# Refining a helical minibinder against dihydrofolate reductase

The target is dihydrofolate reductase from Opitutae, possibly a single domain of the protein: MTRPEGEKPRGFPCVPQISRFSETLMPKPLHLIVACAENRVIGRGGQLPWHIPEDTKHFHAATAGQIVVLGRVCFETWPRVALDGRRAVVITRKTTLARDGVKIAATLVDALTVAETLPGKIMICGGERIYAETLALAEATGRAMILHLTLIHAEVPGDTFMPEWRHLAWRETARRESADDNFRYTFLTLER

The starting binder has 64 residues: MLPMTEEDKAEYARVMAEMDRMEAELLAEIEGADGEEKRERLVDLSVEFDDMLWPFQQRRKARR

Predicted structure:
């Protein structure tokens, strides 16, 4: 599947009941955003194994004003998730984490159901299990995906990984190479 | 997440309090700004918060 989300046809009548039909019949594409090393490491001990300010800015800019779907570990390392208009949907059974700007869901499917009702893009922010479940769900259902990948050109020790993603047929729609004093990295946008 | 020492908890609390103060100050400064300026300022603040947390995160990862 290679069509951009904004081009999806509407399959219902010309009668103006737009909000009901458009939101129920055409699910939002799933945006995954992740920084990973060449060896697919994305984390160590529940934290990022690098400090790349340009990637931090990229991440915050991409998620500002959007729906962010994430697991509890990622949520616990992001104390200001609701800053800048973000609406968080945290996948966990710990309902005591709910607060302004933070909703709780027990599963990815429940989280996506909530996210479909909220304004903004659905941004999947990890961790490893959430990325894996998202890729599997999208593959099984044909749901449109956009992968915002920061590929860090290094091998880095870590204990959590981006699932293998290259076997899916992606179309590269953007590429920007950059570096700082410590790392070289590429920002990629991949769609399917 | 790994259990934190009491010293780590105290330092984390101090960093969180500073972040709260910085956030409140920025929100007051930009109250009248347009939405694009607010977004840019808040993204910059988010980057600064990540910088403030980085040394703390390194100590958590490096403990053996």

The site spans target helices and loops. The binder's second helix lies across target T56, K57, H60 and A61, reaching L83 and D84 at one end and Q47, W50 and H51 at the other. Its first helix meets the target loop carrying P79 and R80.

None of these binders has been made or assayed, so all structures and binding effects are predictions. Each variant is built on the best design so far, the baseline, and compared with it.

## 1. E23M

Binder E23 forms a salt bridge with target R80 and rests against L83. With methionine here, predicted affinity is lower. No reliable pose emerges, but losing the charge that pairs with R80 is a plausible cause.

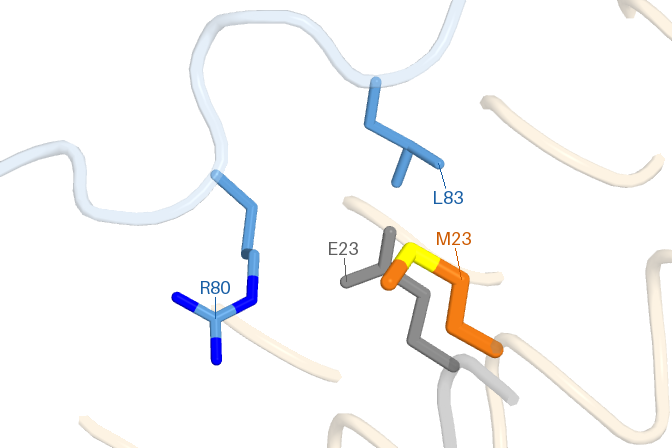
E23M, with the old side chain gray, the new one orange, and target R80 and L83 blue. Only one of the repeated predictions is pictured each time, with dashes for its possible hydrogen bonds; the text goes by what most predictions agree on, which may be fewer bonds.

## 2. K61W

Binder K61 lies against target Q47 and hydrogen-bonds to the L48 backbone. Predicted binding is essentially unchanged with tryptophan, so lysine stays. W61 makes no lasting contact, which suggests that the lysine's interactions contribute little.

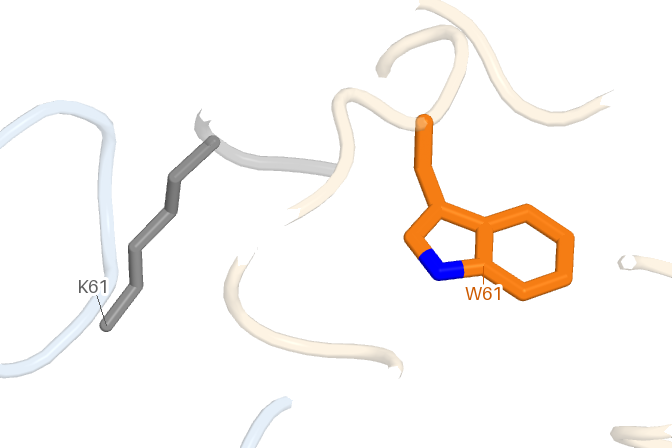
K61W, with the old binder overlaid on the new pose and no target residue near enough to draw.

## 3. D44M

This change replaces a binder aspartate that is salt-bridged to target K57. It is predicted to improve binding and joins the baseline. M44 packs against the same lysine, probably using its hydrocarbon stem, which can be worth more than an ion pair competing with water.

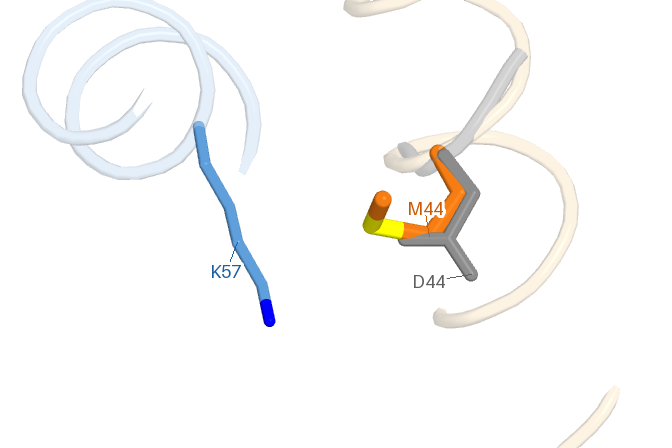
D44M beside target K57.

## 4. V43F/D50I

Binder V43 sits against target H60 and A61, while binder D50 touches T56 and hydrogen-bonds to H60. Predicted affinity is much lower for the pair, and the binder cannot be placed with confidence. The ring may be too bulky and isoleucine cannot keep the hydrogen bond, but their effects are not separable.

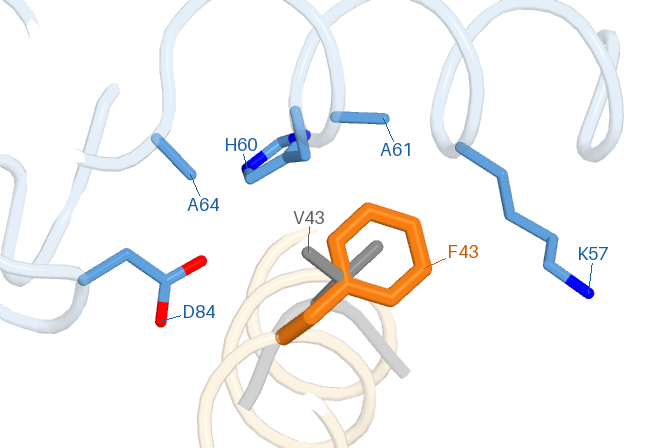
V43F among target K57, H60, A61, A64 and D84.

## 5. L2Y/L45T

Binder L2, in the N-terminal loop, has no stable target contact, and L45 in the second helix only grazes target L83. Together the changes are expected to hurt badly. There is no dependable pose, and the old contacts do not explain the loss, although threonine might weaken the helix.

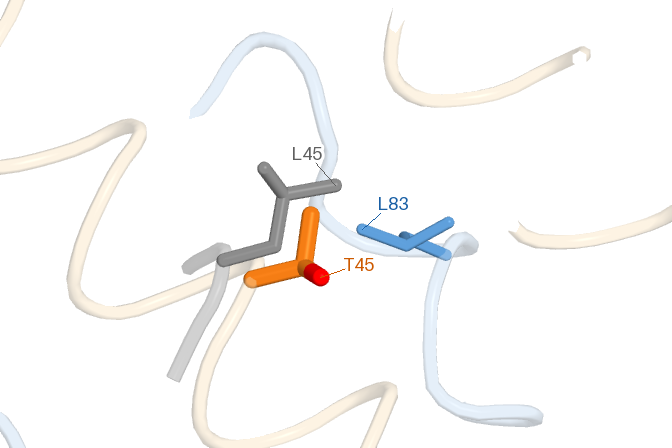
L45T near target L83.

## 6. W54I

In the baseline, binder W54 leans on target H51. Isoleucine is predicted to impair binding. Its placement is uncertain, but a small branched side chain probably cannot replace the broad face of the indole.

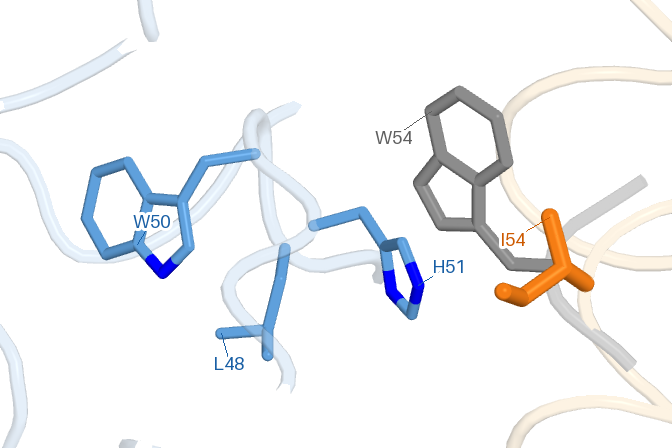
W54I with target L48, W50 and H51.

## 7. D20N/D50N

Two binder acids become amides: D20, salt-bridged to target R80, and D50, which contacts target T56 and H60. Predicted binding is sharply reduced, with no trustworthy pose. Since the shapes hardly change, charge or hydrogen bonding likely matters at one or both positions.

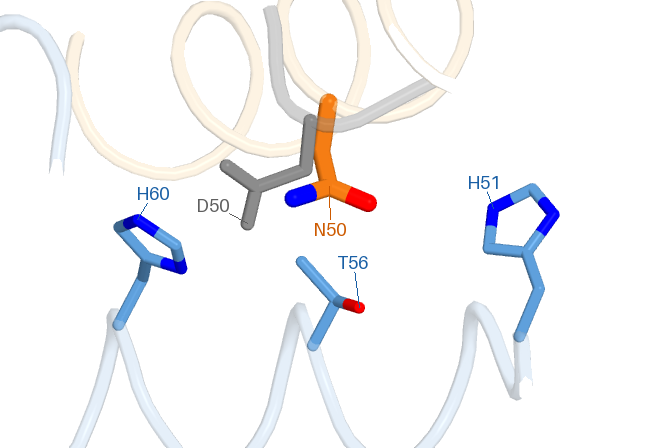
D50N with target H51, T56 and H60.

## 8. L42F/S46E

Binder L42 packs against target L83 and D84, and S46, a turn along the helix, against target H60. Predicted affinity is higher, and both changes are carried forward.

F42 keeps the leucine's partners. E46 packs against target H60 and L83, hydrogen-bonds to H60 and forms a salt bridge with R86. Its reach and charge could explain the gain, though this variant alone cannot divide the credit.

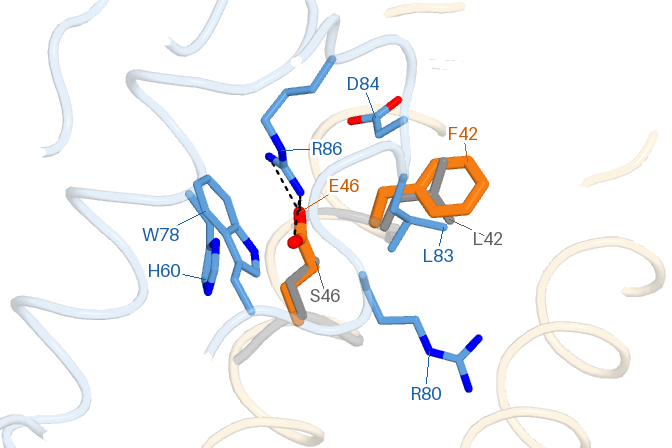
L42F/S46E with target H60, W78, R80, L83, D84 and R86.

## 9. D20S/L53Q

Binder D20 pairs with target R80, and binder L53 covers the neighbouring P79. This combination is predicted to impair binding severely. S20 retains a hydrogen bond to R80 but no charge, and Q53 only brushes P79. Both holds on this loop appear weaker, and either could account for the loss.

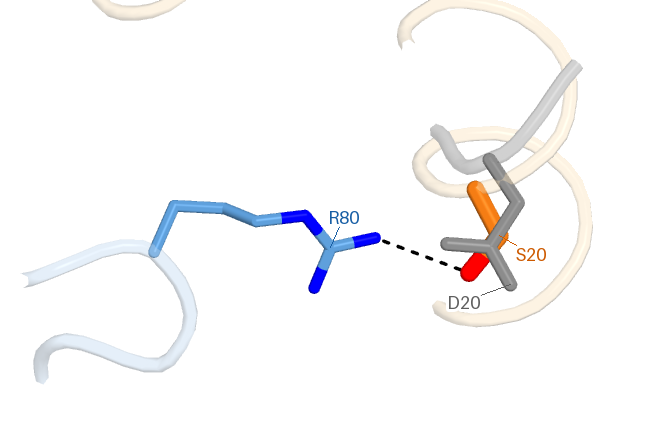
D20S beside target R80.

## 10. E46S

Binder E46, which engages target H60, L83 and R86, returns to serine while F42 remains. Predicted affinity is far lower, and the pose is unresolved. This isolates the glutamate as important in the current baseline, probably because serine has neither the length nor the charge to bridge H60 and R86.

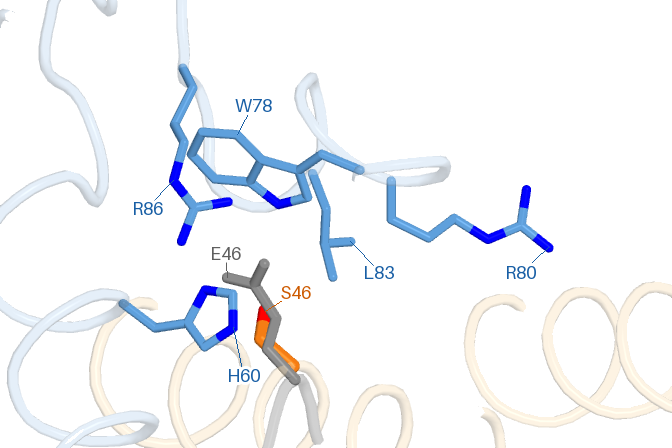
E46S with target H60, W78, R80, L83 and R86.

## 11. M1H

The binder's first residue skims target G45, G46, Q47 and T77. Histidine leaves predicted binding about the same and is not kept. H1 settles against target V73, while binder Q57 loses a hydrogen bond to Q47. The two effects may cancel, or both may be minor.

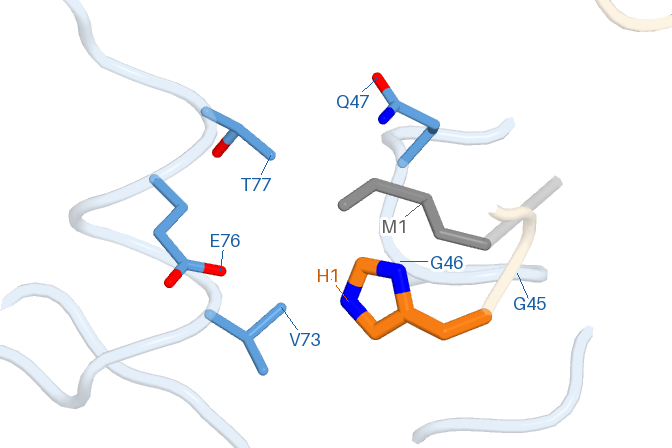
M1H with target G45, G46, Q47, V73, E76 and T77.

## 12. F49M

Binder F49 lies against target R80. Methionine here is expected to hurt. M49 still touches R80, so the kind of contact seems to matter: a flat aromatic ring may suit arginine better than a flexible chain does.

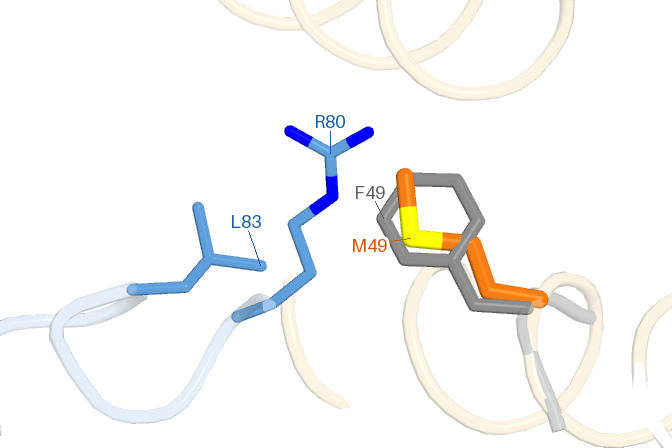
F49M with target R80 and L83.

## 13. V43L

This change adds one carbon to binder V43, which rests on target H60 and A61. Predicted binding is greatly reduced.

L43 keeps those partners and adds K57, but binder M44 loses target K57 and binder V47 loses target T56. Binder E46 comes close to the like-charged target D84, and binder K61 gains contact with Q47. The extra bulk seems to shift the helix, consistent with the result for V43F/D50I.

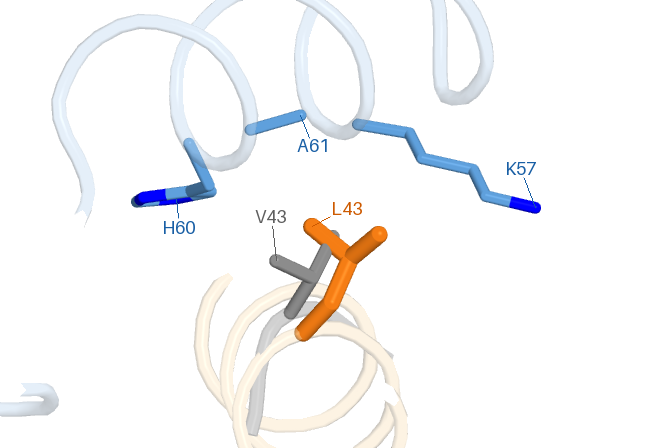
V43L against target K57, H60 and A61.

## 14. E46S/D51T

Binder E46 contacts target H60, L83 and R86, and binder D51 hydrogen-bonds to target H51. With both replaced, predicted affinity is much lower and no convincing pose is found. E46S alone is already very costly, so this says little about threonine.

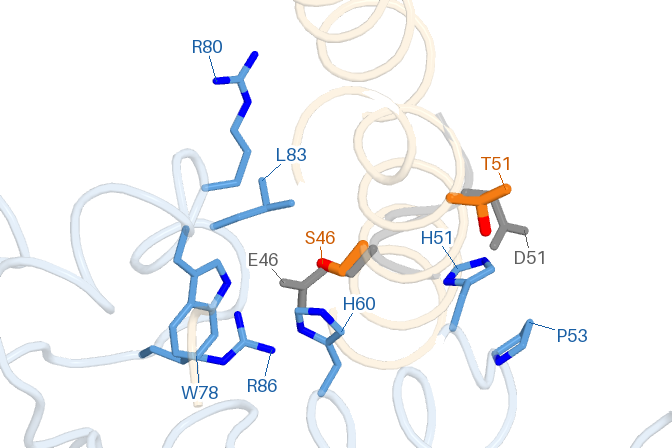
E46S/D51T with target H51, P53, H60, W78, R80, L83 and R86.

## 15. D51F

Here only binder D51, the hydrogen-bond partner of target H51, changes. Phenylalanine is predicted to impair binding strongly. The resulting geometry is unclear, so the cause could be the lost bond, the added bulk or both.

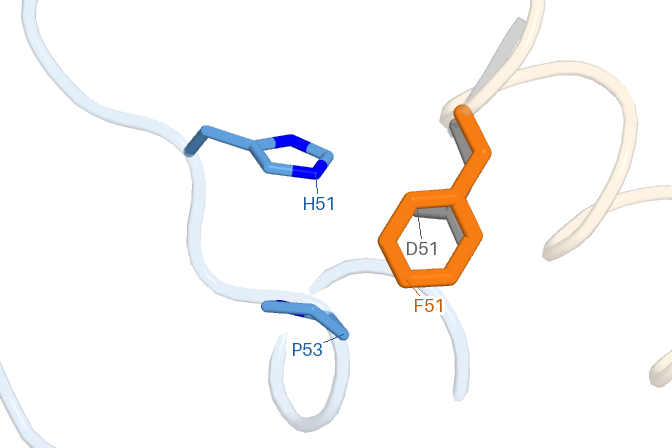
D51F near target H51 and P53.

## 16. K38R

Binder K38, early in the second helix, has no persistent target contact. Arginine is expected to help, and it enters the baseline. R38 forms a salt bridge with target D84, presumably because its longer, forked side chain holds the carboxylate more steadily.

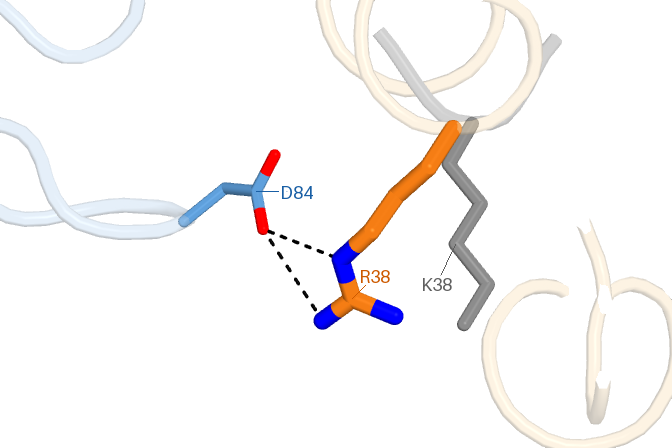
K38R beside target D84.

## The final design and what the target wants

The best design carries K38R/L42F/D44M/S46E: MLPMTEEDKAEYARVMAEMDRMEAELLAEIEGADGEERRERFVMLEVEFDDMLWPFQQRRKARR

Its predicted affinity is far higher than that of the starting binder, and its interface is modelled with confidence.

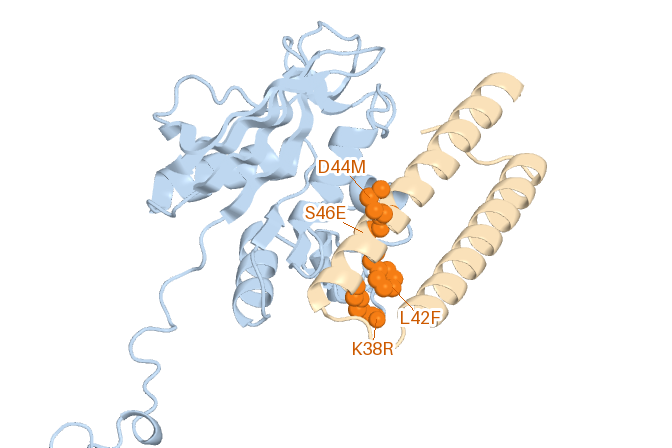
The final complex, with the target pale blue, the binder pale orange and the changed side chains as orange spheres.

The predictions favor a second helix anchored around target H60. On the binder, this means a glutamate at 46 reaching target H60 and R86, a compact valine at 43, a methionine at 44 along target K57, and an arginine at 38 facing target D84. Binder F42 is accommodated, though its own benefit is unproven.

At the target's P79–R80 loop, they favor an acid at binder position 23 and an aromatic ring at 49. Near target H51, they favor binder D51 and W54. Binder D20, D50, L53, L2 and L45 are also best retained, although each was changed only as part of a pair.

The changes to avoid are extra bulk at binder position 43, loss of the rings at 49 and 54, and removal of the acids facing target R80, R86 and the two histidines. The salt bridge to target K57 is the exception, since the predictions prefer nonpolar packing there.